# Side-chain preferences of a minibinder against an SRPBCC family protein

Target, an SRPBCC family protein: MSTFDVRRTADAPPETVFGVFTDHRKYAALVTVIRSSVLEREGDPAPNGVGAVRRLHMPGVTVREQVTSYERPGRYSYRLVSGLPLRHFTATVTFTAVQHQRTEVVYSVTVEPKLSVLGPVVSKVAKKAISDFTDAAVARAETLTASTAAQDRPPGSG

Starting minibinder, 80 residues: GPKGNRPFDPRRFNSLALALFDLMARFREHAAAGRDITETYPTLVEFALLIAAYADDNGNDPEVNRAIDRRKAQLERLLA

The predicted pose of the binder on its target:
Amino acid sequence: MSTFDVRRTADAPPETVFGVFTDHRKYAALVTVIRSSVLEREGDPAPNGVGAVRRLHMPGVTVREQVTSYERPGRYSYRLVSGLPLRHFTATVTFTAVQHQRTEVVYSVTVEPKLSVLGPVVSKVAKKAISDFTDAAVARAETLTASTAAQDRPPGSG
Amino acid sequence: GPKGNRPFDPRRFNSLALALFDLMARFREHAAAGRDITETYPTLVEFALLIAAYADDNGNDPEVNRAIDRRKAQLERLLA
Repeated sequence: MSTFDVRRTADAPPETVFGVFTDHRKYAALVTVIRSSVLEREGDPAPNGVGAVRRLHMPGVTVREQVTSYERPGRYSYRLVSGLPLRHFTATVTFTAVQHQRTEVVYSVTVEPKLSVLGPVVSKVAKKAISDFTDAAVARAETLTASTAAQDRPPGSG
Repeated sequence: GPKGNRPFDPRRFNSLALALFDLMARFREHAAAGRDITETYPTLVEFALLIAAYADDNGNDPEVNRAIDRRKAQLERLLA
């Protein structure tokens, strides 16, 4: 069983960052390996809360993930249901305000492949994939925040 | 400089990660069926280590890239 964290700071408020990380319908725009997603089961609160099952379509595989906690805007967790040869995969993502319009993102993963000898390699591969996703999601949240700041600027100020 | 400005392109890495997971699952089925694993097991381990090396070097080593392609093709044949 391997555990790792990916940590990033985003120039965006926690509400915006949480929204980007939990909006599975837009994951295809963040990472090209995800071709599309479907909400297979609705969660509580609807639609994306606890119990939601997200079906992610990738080349040659369909991955199902279930939301296990959903605490807007500070925390969300999910587990792998099917699609990868893993004995265990759970993730918890936290979004902590650290200054005005800044958020610390901590993406914590526990993973074990069904073929245990490959545990360290699978952990390294998963960490790289999640790091790339987190970088893309942070960048998106920052873009959304900058666009909102530009729209809120008073007319005639510049 | 011209060589230091390219960002990491994750598209090939993601494809290789999915291939690793697929080959792991197919290897487990192959082994559970009682088929010979003398060549497939060390080849799968080597493929996995090459993907880890690819990730560490952002895919910039052409020998690692060629070895990945050879080991993937070998596993596809062995697990067919």

The site is largely hydrophobic. A helical stretch of the target presents Val117, Leu118, Val121, Val122, Val125 and Ala129, along with the charged Lys124 and Lys128. Nearby target loops supply Val33, Leu84, Pro85, Leu86 and Leu115. The binder meets this surface with its first two helices and the loop preceding them.

All structures and outcomes here are computed predictions that no measurement has confirmed. Each variant is made from, and compared with, the best design so far, called the incumbent. Substitutions always refer to the binder.

## Helices 1 and 2 at the hydrophobic patch

The variant p.Arg28Glu/p.Ala48His ranks far lower than the start, which remains the incumbent. In the start, binder Arg28 lies against target Leu115 and the like-charged Lys114, while binder Ala48 meets target Leu118 and Val121. The variant cannot be placed reliably on the target. Glutamate should relieve charge repulsion, and histidine may crowd a nonpolar spot, but their effects cannot be separated.

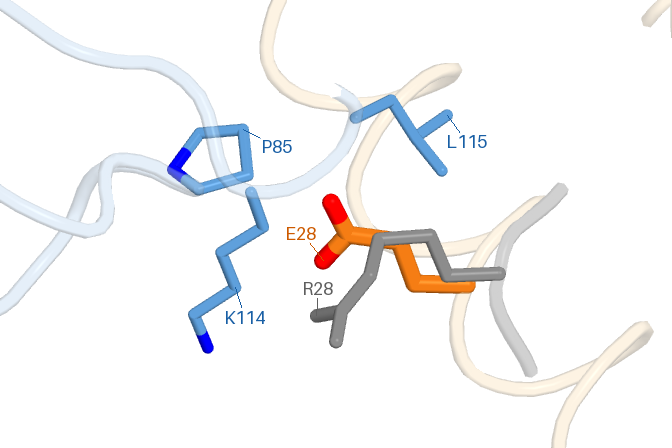
The p.Arg28Glu substitution near target Pro85, Lys114 and Leu115, with the old side chain gray, the new one orange and target residues blue. These views use one predicted model apiece and draw its polar contacts as dashes; the text counts only contacts that most of the models share.

With p.Phe21Leu/p.Phe27Ala, the binder is predicted to bind much more weakly, and its position becomes uncertain. Binder Phe21 ordinarily rests against target Leu84, Pro85, Leu86 and Val122, and binder Phe27 against target Leu115. Removing both rings from helix 1 probably gives up too much hydrophobic contact.

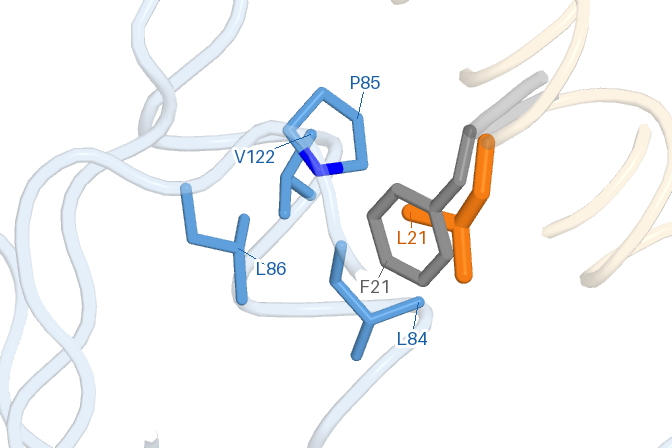
The p.Phe21Leu substitution among target Leu84, Pro85, Leu86 and Val122.

The single change p.Arg28Lys is a large predicted loss, leaving no dependable bound arrangement. Lysine keeps the positive charge that arginine holds beside target Lys114, and much of the length that reaches target Leu115. The contacts do not explain so large an effect.

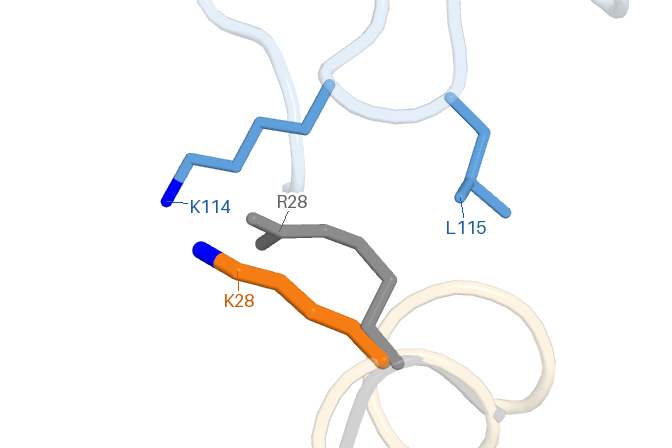
The p.Arg28Lys substitution beside target Lys114 and Leu115.

On helix 2, p.Leu44Trp ranks far worse. The original leucine makes a nonpolar contact with target Leu118, whereas the tryptophan variant has no well-defined placement. Its rigid indole may be too bulky for the space.

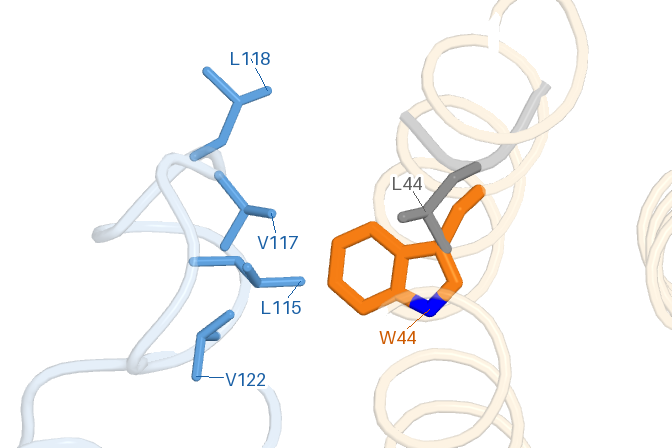
The p.Leu44Trp substitution with target Leu115, Val117, Leu118 and Val122.

The substitution p.Phe21Tyr is expected to hurt greatly, and gives no trustworthy model of the complex. Tyrosine adds only a hydroxyl to the ring that meets target Leu84, Pro85, Leu86 and Val122. Burying that polar group without a hydrogen-bond partner is a plausible cost.

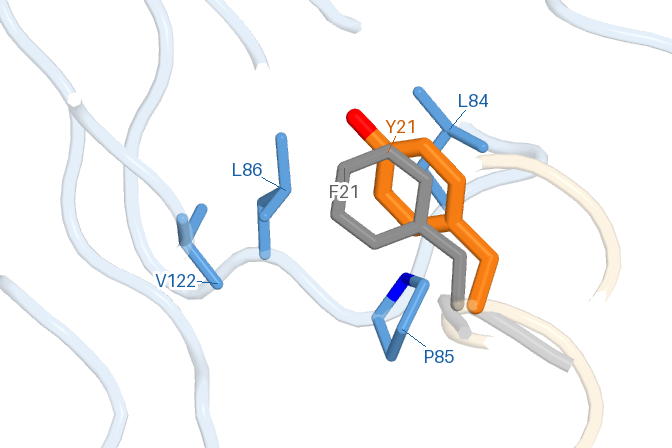
The p.Phe21Tyr variant laid onto the earlier design's pose, with target Leu84, Pro85, Leu86 and Val122.

The pair p.Asn14Val/p.Ala25Leu ranks far lower, so the start stays in place. Binder Asn14 contacts target Val33, and binder Ala25 just grazes target Pro85. Both replacements are more hydrophobic, yet the variant finds no clear binding position. Poor shape fit at either site could be responsible.

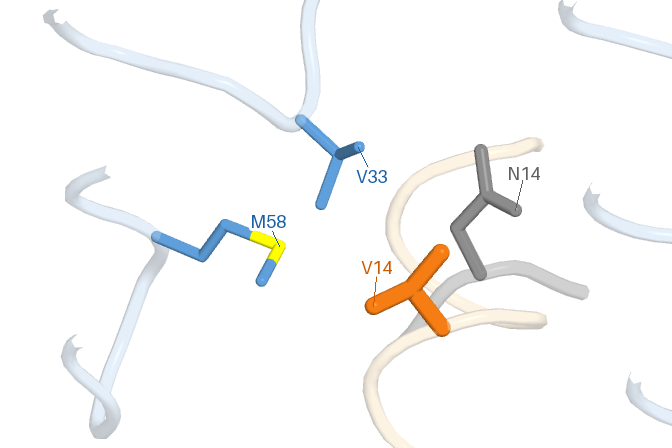
The p.Asn14Val substitution near target Val33 and Met58.

## The rim at target Lys128 and Lys114

In the binder's leading loop, p.Phe8Met is predicted to bind much more tightly and becomes the incumbent. Methionine lies against target Lys128, as phenylalanine does, and binder Ala52 gains a contact with target Val121. A flexible side chain may let the binder settle more closely, though these small contact changes only partly account for the gain.

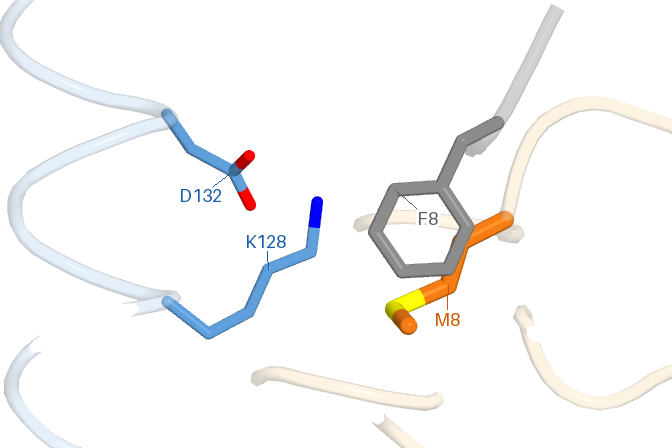
The p.Phe8Met substitution beside target Lys128 and Asp132.

The variant p.Arg28Gly/p.Arg70Ala ranks higher, and both substitutions are carried forward. Glycine gives up arginine's contacts with target Lys114 and Leu115, but removes the close pairing of positive charges, and binder Tyr41 now reaches Leu115. Binder position 70, on helix 3, has no lasting target contact before or after. Relief of repulsion may contribute, although neither substitution is tested alone and the earlier glutamate variant also removes that positive charge.

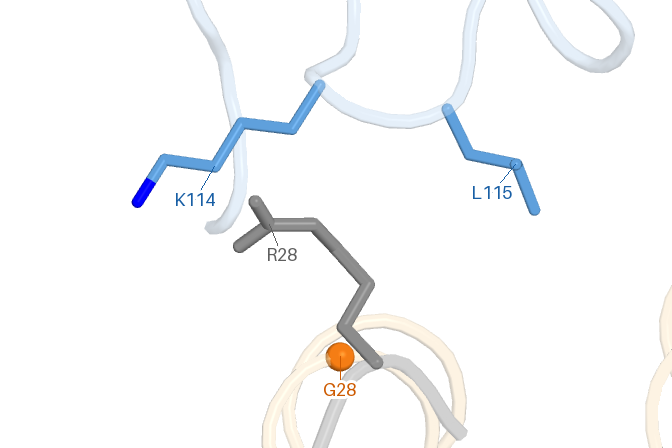
The p.Arg28Gly substitution beside target Lys114 and Leu115.

## The nonpolar face from target Pro85 to Ala129

The substitution p.Ala48Tyr ranks far worse than the new incumbent. Alanine's methyl group sits against target Val121, and with tyrosine the binder cannot be positioned with confidence. The helices probably approach too closely here to admit a ring.

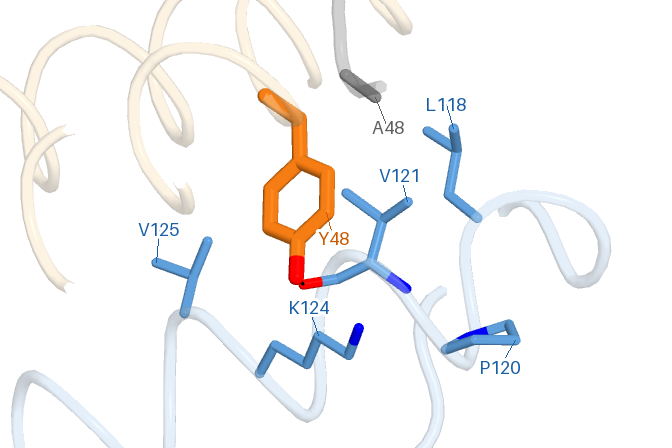
The p.Ala48Tyr substitution facing target Leu118, Pro120, Val121, Lys124 and Val125.

The variant p.Phe27Val is predicted to bind more weakly. Phenylalanine reaches target Leu115, but valine keeps no consistent target contact, and binder Tyr41 also loses target Val117. The ring appears to supply reach and may help seat the neighbouring helix.

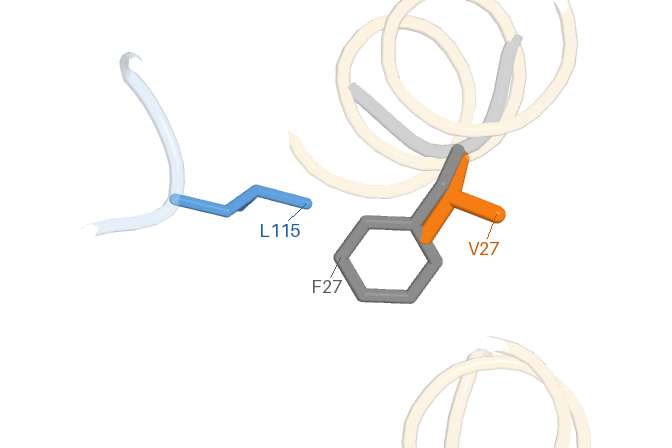
The p.Phe27Val substitution next to target Leu115.

A large predicted loss follows p.Phe21Lys. In the incumbent, the ring nestles against target Leu84, Pro85 and Val122, while the lysine variant's placement is unresolved. Putting a charge among these nonpolar residues would likely mean stripping water from it with nothing in return.

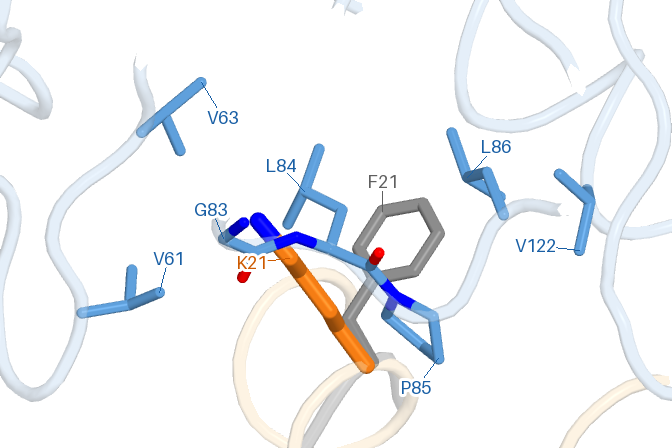
The p.Phe21Lys variant laid onto the earlier design's pose, with target residues including Leu84, Pro85, Leu86 and Val122.

The substitution p.Leu44Arg is expected to hurt severely, and yields no reliable complex. It exchanges the hydrophobic partner of target Leu118 for a long, charged side chain. Together with the tryptophan result, this suggests a preference for moderate size and nonpolar character.

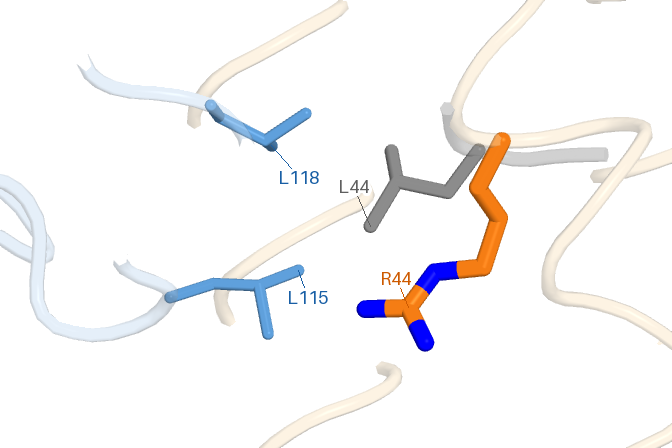
The p.Leu44Arg variant laid onto the earlier design's pose, beside target Leu115 and Leu118.

The pair p.Phe13Glu/p.Ala48Ile ranks far lower, with no settled binding position. Binder Phe13 normally spans target Val125, Lys128 and Ala129, and binder Ala48 meets target Val121. Glutamate could in principle pair with the lysine, but it sacrifices the ring's broad surface, while isoleucine may crowd the valine. Either could drive the loss.

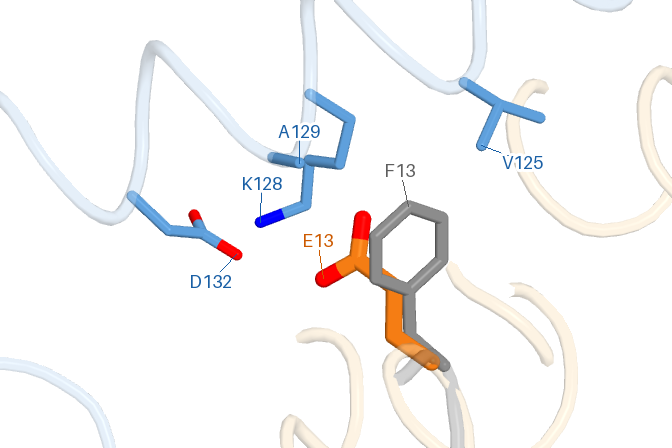
The p.Phe13Glu substitution laid onto the earlier design's pose, with target Val125, Lys128, Ala129 and Asp132.

On its own, p.Phe13Val is predicted to bind far more weakly, and the bound arrangement is again uncertain. Valine is nonpolar but probably too short to cover target Val125, Lys128 and Ala129. Hydrophobicity alone therefore seems insufficient here.

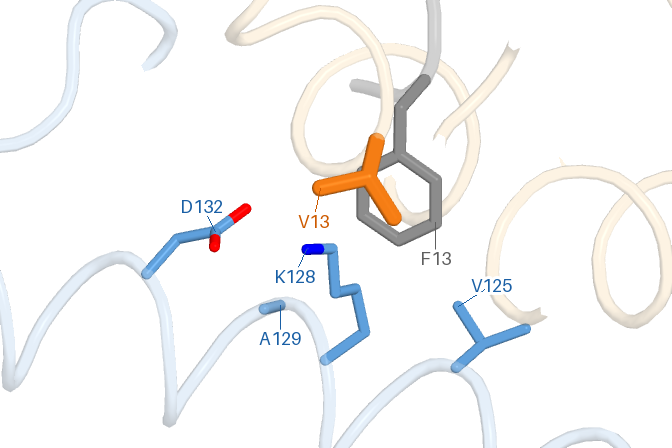
The p.Phe13Val substitution facing target Val125, Lys128, Ala129 and Asp132.

The variant p.Ala25Val/p.Leu44Val ranks worse and is set aside. Binder position 25 contacts target Pro85 as either alanine or valine. At position 44, leucine's firm contact with target Leu118 gives way to glancing ones with target Leu115 and Leu118. That loosening is the more visible explanation, though the pair does not isolate it.

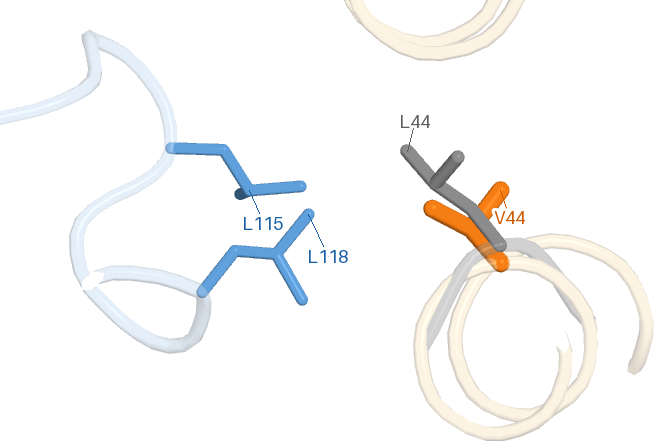
The p.Leu44Val substitution near target Leu115 and Leu118.

## Around target Val125 and the neighbouring loops

The substitution p.Ala55Ile is a predicted gain and joins the incumbent. Alanine at this stage contacts target Lys124, and isoleucine keeps that contact while extending to target Val125. The larger aliphatic group plausibly fills spare room between the valine and the hydrocarbon part of the lysine.

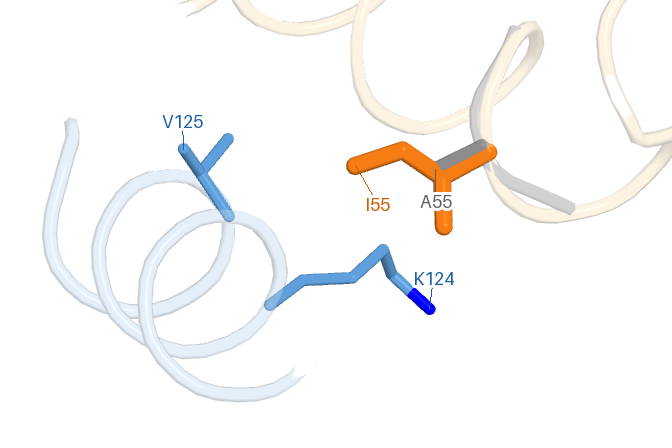
The p.Ala55Ile substitution beside target Lys124 and Val125.

The pair p.Met24Tyr/p.Ile51Gln ranks lower. Binder Met24 lies against target Pro85, Leu118 and Val122. Tyrosine trades Val122 for target Pro113, Lys114 and Leu115, and hydrogen-bonds to the backbone of Pro85, Lys114 and Leu115. Binder position 51 only brushes target Val125 as isoleucine, and Val121 and Val125 as glutamine. Elsewhere, binder Phe21 loses target Val125 and binder Ala52 loses target Val121. The new hydrogen bonds apparently do not repay the looser fit along the target helix, though either substitution may be responsible.

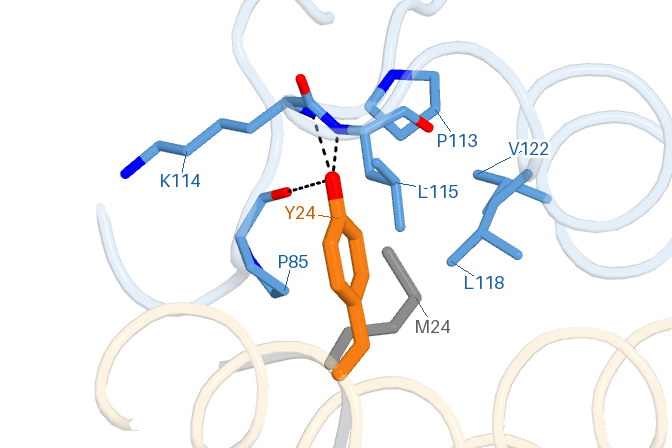
The p.Met24Tyr substitution among target Pro85, Pro113, Lys114, Leu115, Leu118 and Val122.

The variant p.Phe13Asn/p.Phe21Leu is predicted to bind much more weakly. Where binder Phe13 covers target Val125, Lys128 and Ala129, asparagine only skims target Lys128 and Asp132. Leucine at binder position 21 retains target Leu84 and Pro85 but no longer reaches Val122 or Val125. Both changes withdraw contact from the target helix, which likely explains their combined cost.

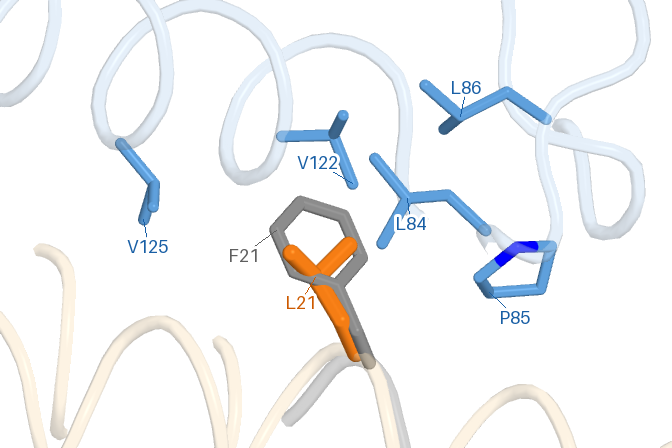
The p.Phe21Leu substitution with target Leu84, Pro85, Leu86, Val122 and Val125.

## The interface as a whole

The best design carries p.Phe8Met/p.Arg28Gly/p.Ala55Ile/p.Arg70Ala. It ranks far higher than the start, and its interface is modelled with confidence.

Final sequence: GPKGNRPMDPRRFNSLALALFDLMARFGEHAAAGRDITETYPTLVEFALLIAAYIDDNGNDPEVNRAIDARKAQLERLLA

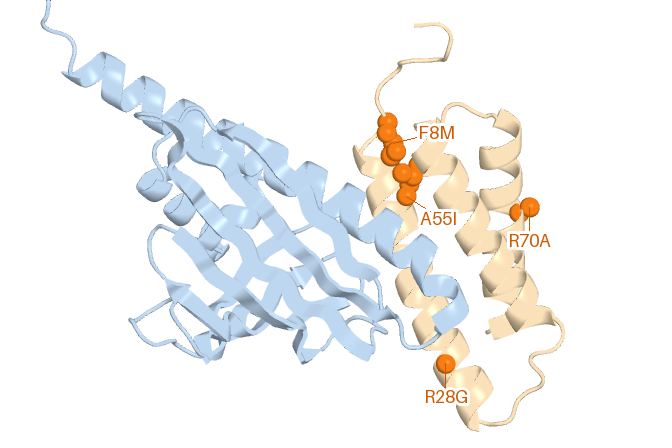
The whole final complex, with the target pale blue, the binder pale orange and side chains that differ from the start as orange spheres.

The predictions favor a closely fitted nonpolar face. On binder helix 1, Phe13 covers the target helix around Val125 and Ala129, Phe21 bridges that helix and the target's Pro85 loop, and Phe27 reaches target Leu115. Binder Met24 and Ala25 meet target Pro85, while binder Asn14 and Leu18 meet target Val33, though none of these is tested alone.

On binder helix 2, size appears to matter: a medium aliphatic Leu44 against target Leu118, a small Ala48 against target Val121, and a larger Ile55 against target Lys124 and Val125. Binder Tyr41 and Ala52 add packing, and binder Asp56 forms a salt bridge with target Lys124. At the rim, the predictions favor methionine over phenylalanine at binder position 8, and Gly28 in combination with Ala70.

They disfavor smaller or more polar replacements for the binder's helix 1 phenylalanines, bulk at position 48, a large ring or positive charge at 44, and lysine at 28. Added hydrogen bonds are not expected to help if they come at the expense of packing along the target helix.